# Editing a nanobody against a Prevotella lipocalin-like protein

The target is a lipocalin-like domain-containing protein from Prevotella, possibly just one domain of it: MLPVGSMLLVGCSGLSKKGGAANDDTLSVMGRWTTEMPADSAAEMGIELKADGVAASVNMPTLPYDRWQKVNDSTVAIHGTSIFDGERTELTDTFHIDKEKQTLNQQGTDIVYRRAN

The starting binder is a nanobody of 124 residues: EVQLLESGGGEVQPGGSLRLSCAASGFDYHVEFMSWYRQAPGKQREWVSTIFDGGSTKYAESVKGRFTISRDNAKNTLYLQMSSLRAEDTAVYYCATLQRYLNEGGSVNFESYWGQGTLVTVKP

Structure prediction before any mutation:
Amino acid sequence: MLPVGSMLLVGCSGLSKKGGAANDDTLSVMGRWTTEMPADSAAEMGIELKADGVAASVNMPTLPYDRWQKVNDSTVAIHGTSIFDGERTELTDTFHIDKEKQTLNQQGTDIVYRRAN
Amino acid sequence: EVQLLESGGGEVQPGGSLRLSCAASGFDYHVEFMSWYRQAPGKQREWVSTIFDGGSTKYAESVKGRFTISRDNAKNTLYLQMSSLRAEDTAVYYCATLQRYLNEGGSVNFESYWGQGTLVTVKP
Repeated sequence: MLPVGSMLLVGCSGLSKKGGAANDDTLSVMGRWTTEMPADSAAEMGIELKADGVAASVNMPTLPYDRWQKVNDSTVAIHGTSIFDGERTELTDTFHIDKEKQTLNQQGTDIVYRRAN
Repeated sequence: EVQLLESGGGEVQPGGSLRLSCAASGFDYHVEFMSWYRQAPGKQREWVSTIFDGGSTKYAESVKGRFTISRDNAKNTLYLQMSSLRAEDTAVYYCATLQRYLNEGGSVNFESYWGQGTLVTVKP
């Protein structure tokens, strides 16, 4: 069993690739995603997902995101650093993408970002 | 735990001035932003002004040029200097912040904190 990569296992017919080549659906994920929280436009915060797996935070100087990757068709992982009182802690947050609603939802929270135009 | 306590409200004549204070205490003082909101009787709460951790500020159009938000980090205190007050500024004013923390699983979470409010009344 080759869990990652593009190697095909020749054998019985039951072996299939997970995820396939998620080639370039990254364009549907890239963009500037800002929160719809009750703080209005002056308190907007969010995440920018850029080309080449680069991420950045929007108005969150104590939570600089820096990289992202697609985990599957509806899930992305975004790496960053939490800064509290000078202490830095690396983390990776997992987000669900709803392409129809254009939302980016942090798993395990009520935080929902929407694509900013 | 973060606690926010507003003070400085009161009764003033039109054209008058007041300075509101919000004393903050607790962990995570270095937050993304702190804000003032207000709620007039029978109306929805509305945003007034925000100051970001880096010191930049934003204002609702209705108060721009009349209100000034500021922060004294040494005293952990947020201020709202209000000038040229009008009857429509009558409201309970709230200090609010959005705190970021890591939960026990190491994931980021956010929690909002609100003060109890301070009443500003501008006489007709």

Let's look at the site. The target's loops carry a stretch from Met37 to Met45, another from Asn59 to Tyr65, and Thr109 and Ile111. Its strands contribute nonpolar Phe84 and Leu91, along with polar residues such as Ser82, Thr89, Asp93 and Gln106.

Every structure and every change in binding we discuss is computed, not measured. Numbering runs sequentially along each chain, with no antibody scheme. Each variant is built on the best design so far, the incumbent, and compared with it. We begin with a nanobody that the prediction cannot place reliably on the target.

## R100I/F110P

With R100I/F110P, both in the binder's CDR3 loop, computed binding goes down. The edits remove a positive charge and trade an aromatic ring for proline, but neither design docks reliably, so we have no contacts to explain the drop.

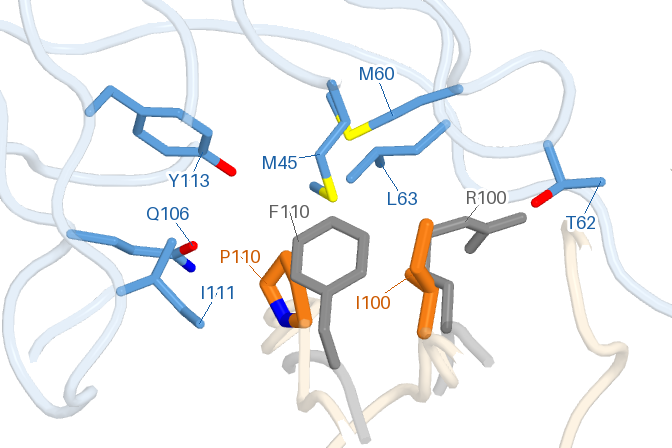
R100I/F110P, with old side chains in gray, new ones in orange, and target residues including Met45, Met60, Leu63 and Ile111 in blue. Only one of the repeated predictions is pictured each time, with dashes for its possible hydrogen bonds; the text goes by what most predictions agree on, which may be fewer bonds.

## T50E/N109E

T50E/N109E comes out behind in the prediction. It adds negative charge to both CDR2 and CDR3, though with the placement still uncertain we cannot say whether charge is the problem.

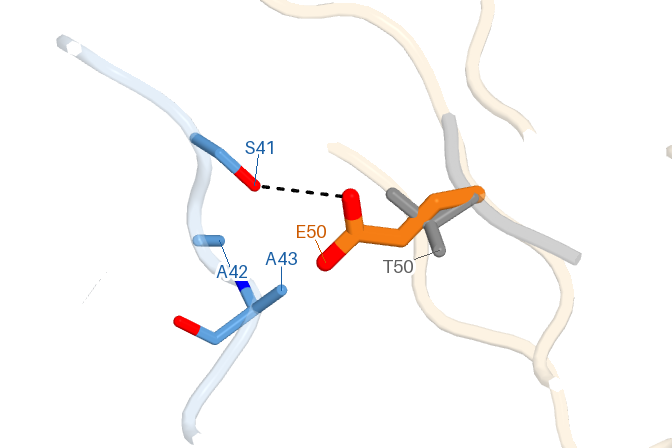
T50E beside target Ser41, Ala42 and Ala43.

## R100S/G106A

Predicted affinity falls with R100S/G106A. CDR3 loses a long cationic side chain and a flexible glycine, and again there is no dependable interface to read.

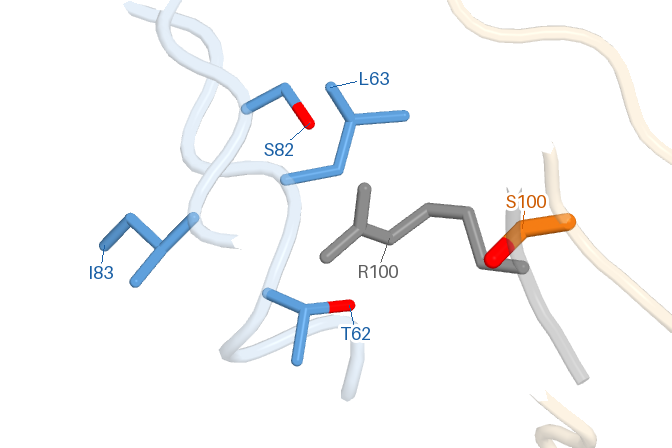
R100S near target Thr62, Leu63, Ser82 and Ile83.

## V108P

V108P scores below the starting design. Proline restricts the CDR3 backbone and removes an amide hydrogen, but the complex remains unresolved, and so does the cause.

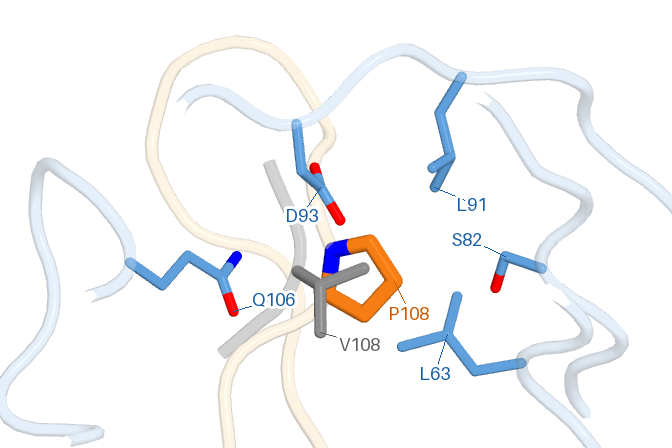
V108P with target Leu63, Leu91, Asp93 and Gln106.

## F52Y/V108S

With F52Y/V108S, predicted affinity rises, and the variant becomes the incumbent. Now we have a well-defined complex to inspect. The binder's Tyr52, in CDR2, rests against target Asn59. Its Ser108, in CDR3, lies against target Leu63, makes backbone hydrogen bonds to Asp93 and Gln106, and bonds to Asp93 through its hydroxyl too.

Valine has no such hydroxyl, which suggests why serine suits this polar spot. The edits arrive together, however, so we cannot divide the credit. Both carry forward.

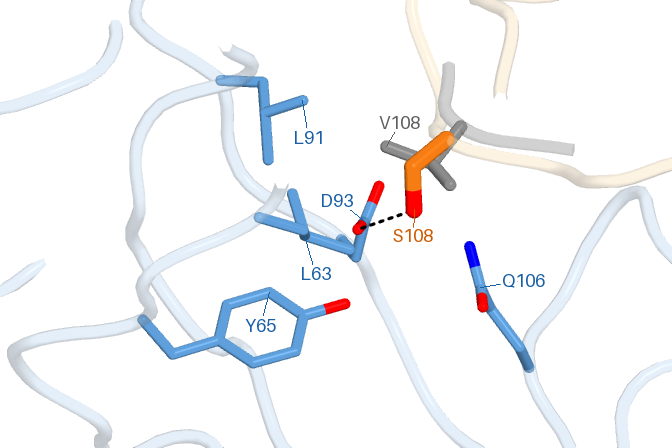
V108S among target Leu63, Tyr65, Asp93 and Gln106.

## S108F

S108F sends computed binding sharply down. The binder's serine bonds to target Asp93 and Gln106, whereas with phenylalanine the whole nanobody loses its defined placement. Because this is a single edit, we learn that position 108 matters. The ring is probably too bulky, and it cannot replace the hydroxyl's bond.

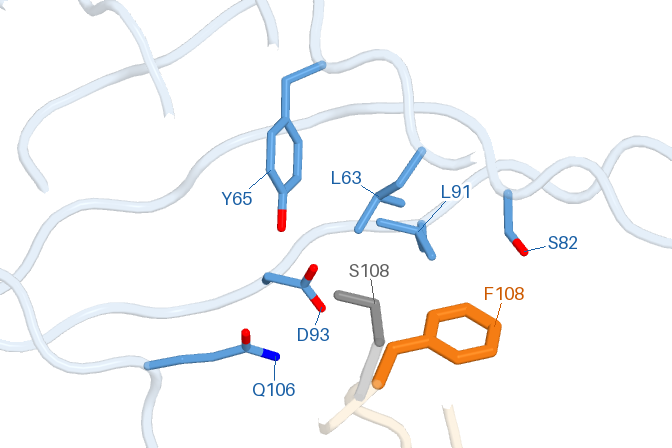
S108F with target Leu63, Leu91, Asp93 and Gln106.

## D28T

D28T leaves predicted affinity about level, and the incumbent stays. In CDR1, the binder's Asp28 has no consistent partner, and threonine only grazes target Asp85. Binder His30 also comes to rest on target Thr62, to no evident benefit.

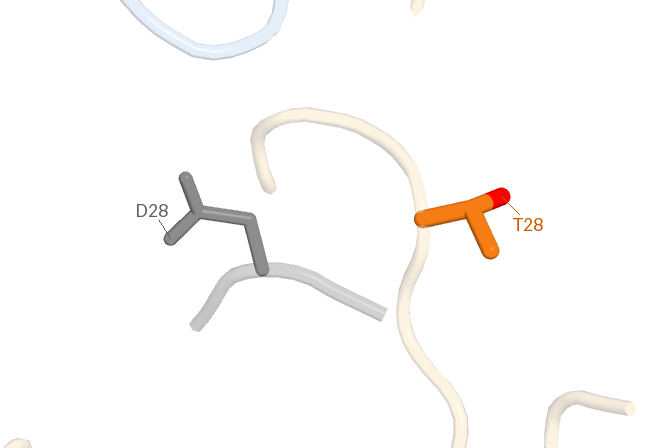
D28T, with the old binder laid onto the new pose and no target residue near enough to draw.

## Q99V/S108W

Q99V/S108W scores far below the incumbent. Beforehand, the binder's Gln99 leans on target Phe84 and its Ser108 bonds to Asp93 and Gln106; afterward, no reliable arrangement emerges. Tryptophan may repeat the trouble we saw with phenylalanine, although Q99V could contribute.

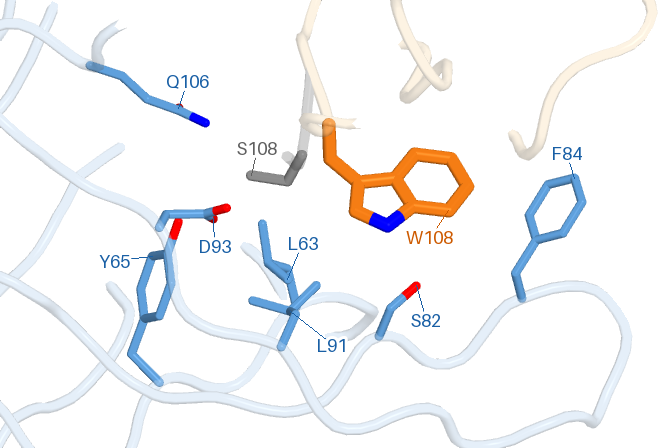
S108W amid target Leu63, Phe84, Asp93 and Gln106.

## E32Q/N109K

Predicted affinity falls steeply with E32Q/N109K. In the incumbent, Glu32 of CDR1 lies along target Met60, Pro61 and Thr62, hydrogen bonding to both the backbone and side chain of Thr62. Binder Asn109 touches target Thr109.

The variant has no settled position. Glutamine is a weaker hydrogen-bond acceptor than glutamate, which could loosen the hold on that target loop, but we cannot separate this from the new lysine.

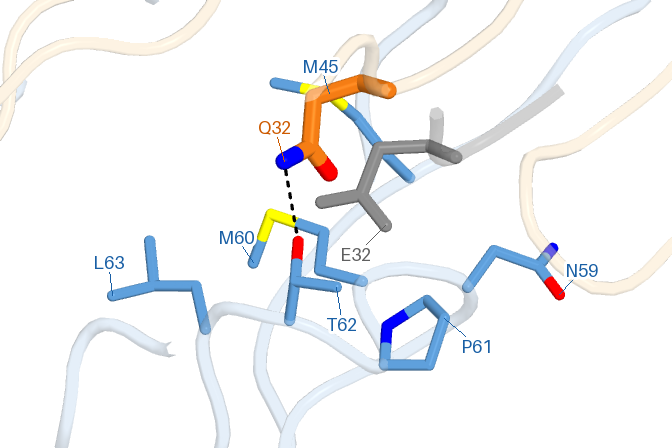
E32Q alongside target Met60, Pro61 and Thr62.

## K58R/S108E

K58R/S108E comes out far behind in the prediction, and the docking becomes uncertain. The binder's Lys58, in CDR2, only brushes target Ala42, and arginine preserves its charge. The likelier culprit is Glu108, which would put a longer, acidic side chain beside the target's acidic Asp93, though neither edit is tested alone.

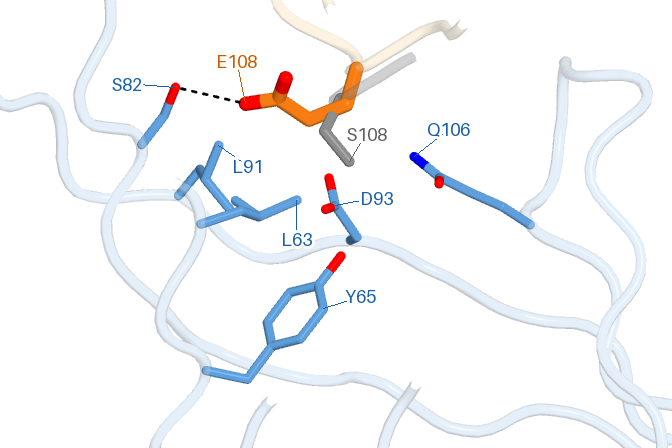
S108E near target Leu63, Ser82, Asp93 and Gln106.

## D28T/E32D

Computed binding goes up with D28T/E32D, and both edits pass into the new incumbent. Binder Thr28 again just grazes target Asp85. Binder Asp32 keeps what glutamate had, lying along target Met60, Pro61 and Thr62 with the hydrogen bonds to Thr62 intact. Over in CDR3, Arg100 gains contact with target Met60 and Phe84, and Leu102 with Phe84.

Since D28T alone makes little difference, E32D is the probable source of the gain. Perhaps holding the same carboxylate on a shorter arm lets CDR3 settle closer.

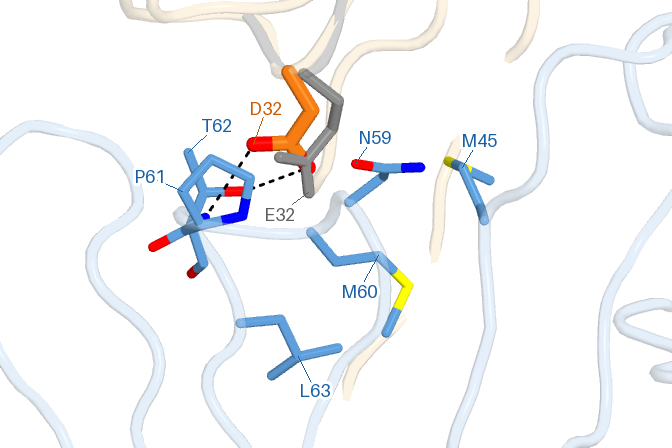
E32D beside target Met60, Pro61, Thr62 and Leu63.

## D32Y

D32Y scores far below the incumbent. The binder gives up the carboxylate that bonds to target Thr62, and its placement is no longer trustworthy. A large neutral ring seems a poor substitute for a compact acceptor against this loop.

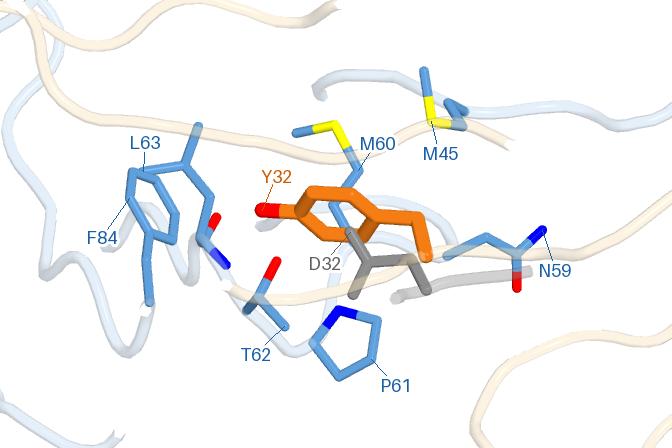
D32Y laid onto the earlier design's pose, with target Met60, Pro61, Thr62 and Phe84.

## L102Y

With L102Y, predicted affinity falls a long way. The binder's Leu102, in CDR3, covers target Ser82, Phe84 and Thr89, while tyrosine sits on Thr89 and Leu91. Binder Arg100 loses target Met60 and Phe84, and binder Ser108 loses Leu63.

New hydrogen bonds do form, from binder Lys58 to the backbone of target Ala42 and between the backbones of binder Gly106 and target Thr92. It appears that the larger ring shifts CDR3 off its nonpolar contacts, and these bonds do not repay the cost.

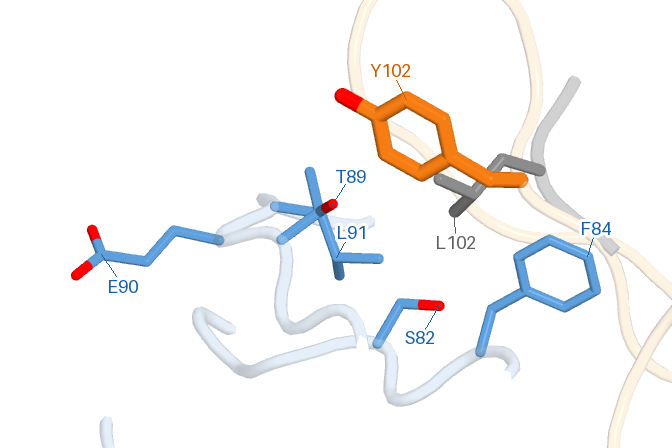
L102Y with target Ser82, Phe84, Thr89 and Leu91.

## D32E/S108P

Computed binding goes down heavily with D32E/S108P, and no clear complex remains. We have already seen binder Glu32 support a defined interface, so suspicion falls mainly on Pro108. Proline has neither a hydroxyl nor a backbone amide hydrogen, which would disrupt the bonding that serine offers target Asp93 and Gln106.

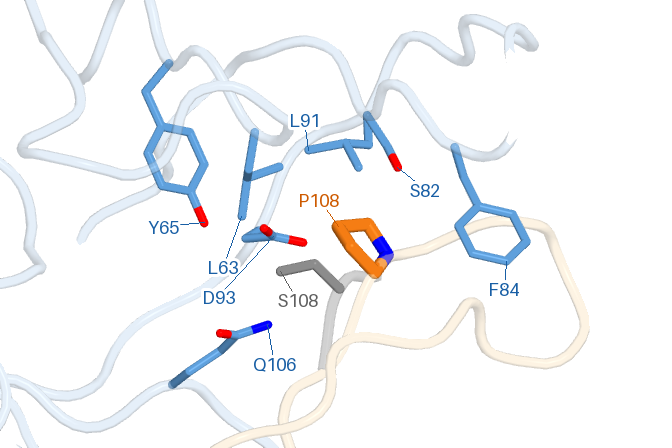
S108P among target Leu63, Phe84, Asp93 and Gln106.

## R100I

R100I comes out ahead in the prediction and is carried forward. The binder's arginine lies against target Met60, Leu63 and Phe84 and hydrogen bonds to Thr62; isoleucine keeps only Met60 and Leu63. Meanwhile, binder Leu102 exchanges target Phe84 for Leu91. In the framework, Tyr37 gains a hydrogen bond to the backbone of target Ala39, and Trp114 settles against that alanine.

A compact hydrophobic side chain plausibly suits this nonpolar patch better than a charged one, letting the binder seat differently. Recall that R100I/F110P lost ground earlier. That may reflect the proline, or the different design it was made in.

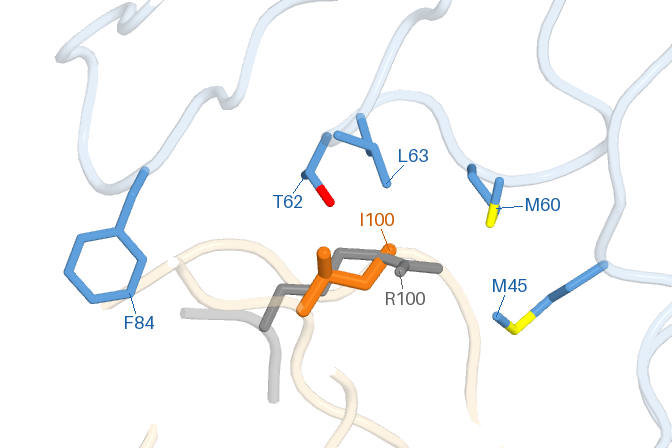
R100I near target Met60, Thr62, Leu63 and Phe84.

## Y29R/L102H

Y29R/L102H lands far behind the incumbent in the prediction. The binder's Tyr29, in CDR1, rests on target Phe84, but arginine finds no lasting partner. Binder His102 retains target Ser82 and Thr89 and loses Leu91. Framework Tyr37 and Trp114 both let go of target Ala39, although binder Gly106 gains a backbone bond with target Thr92.

Both edits put more polar groups where there was nonpolar packing, so either could be responsible.

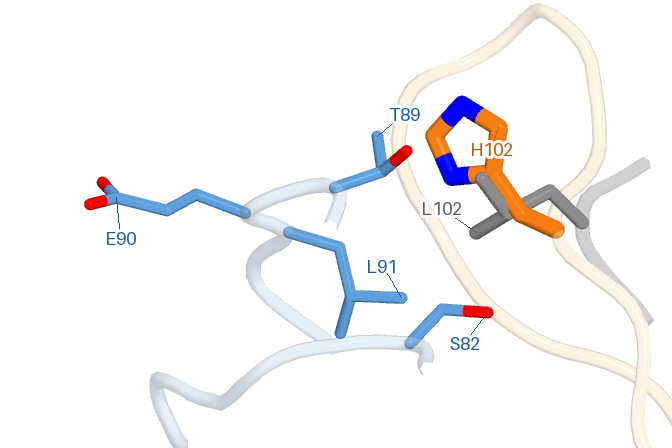
L102H beside target Ser82, Thr89, Glu90 and Leu91.

## N109Q/F110Q

Predicted affinity falls with N109Q/F110Q. Binder Asn109 sits against target Thr109, whereas glutamine only skims Gly108 and Thr109. Binder Phe110 nestles among target Met37, Met45, Met60 and Ile111; glutamine keeps just Ile111 and adds a hydrogen bond to Tyr113.

Elsewhere, binder Phe33 gains target Met37, but binder Tyr37 stops packing against Ala39, and binder Lys58 loses its contact and salt bridge with Glu44. Vacating the methionine cluster is a reasonable explanation, though the paired edits leave it unproven.

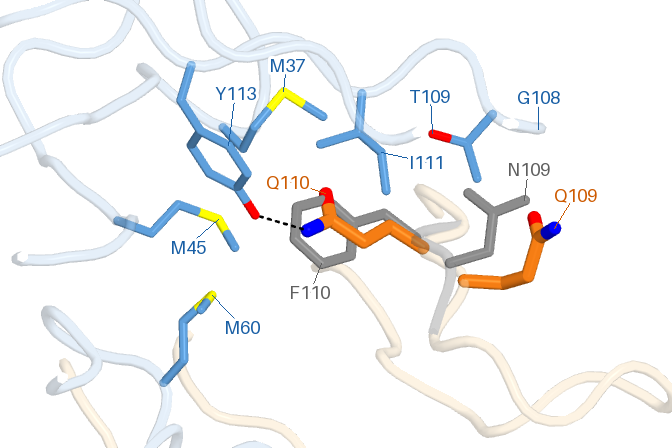
N109Q/F110Q with target Met37, Met45, Met60, Thr109, Ile111 and Tyr113.

## S108P/F110R

With S108P/F110R, computed binding goes far down, and the nanobody can no longer be placed with confidence. Proline would break up the bonding to target Asp93 and Gln106, while arginine would bring charge into the target's methionine cluster. Either might be enough.

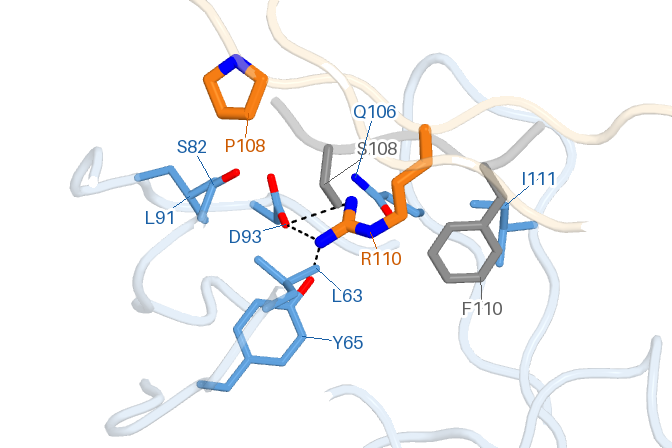
S108P/F110R near target Leu63, Asp93, Gln106 and Ile111.

## The final design: D28T/E32D/F52Y/R100I/V108S

The best design overall is the incumbent established by R100I: EVQLLESGGGEVQPGGSLRLSCAASGFTYHVDFMSWYRQAPGKQREWVSTIYDGGSTKYAESVKGRFTISRDNAKNTLYLQMSSLRAEDTAVYYCATLQIYLNEGGSSNFESYWGQGTLVTVKP

It scores far above the start in the prediction, and its interface is modelled with confidence.

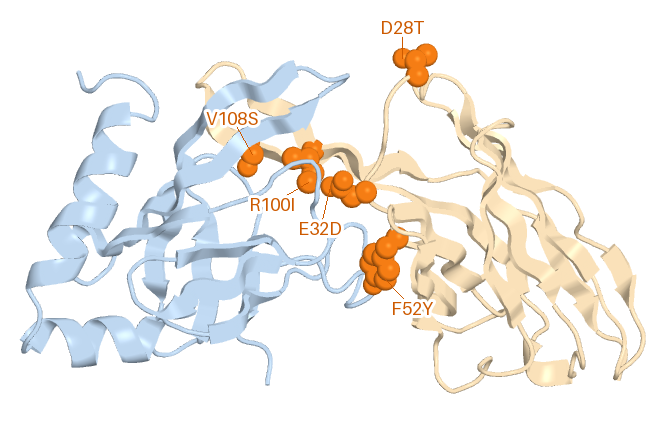
The whole final complex, with the target in pale blue, the binder in pale orange, and side chains that differ from the start as orange spheres.

## What this target wants from a binder

The predictions favor compact polar anchors. At binder position 108, that means serine, hydrogen bonding to target Asp93 and Gln106. At position 32, it means a carboxylate facing target Thr62, with aspartate apparently preferred to glutamate.

Around those anchors, they favor hydrophobic side chains of fitting size: isoleucine at binder position 100 against target Met60 and Leu63, and leucine at 102 against Ser82, Thr89 and Leu91. Paired edits also support keeping the binder's aromatic residues, with Phe110 among the target's methionines, Tyr29 on Phe84, and Tyr52 against Asn59 and Ala43. The modelled interface is rounded out by framework contacts with target Pro38, Ala39 and Ala42, and by the salt bridge from binder Lys58 to target Glu44.

The clearest things to avoid are phenylalanine at binder position 108 and tyrosine at 32 or 102. With less certainty, the predictions also argue against tryptophan, glutamate or proline at 108, against neutralizing 32, and against polar or charged replacements at 29, 102 and 110. On this surface, variants that gain a hydrogen bond while making those packing residues more polar still come out behind in the prediction.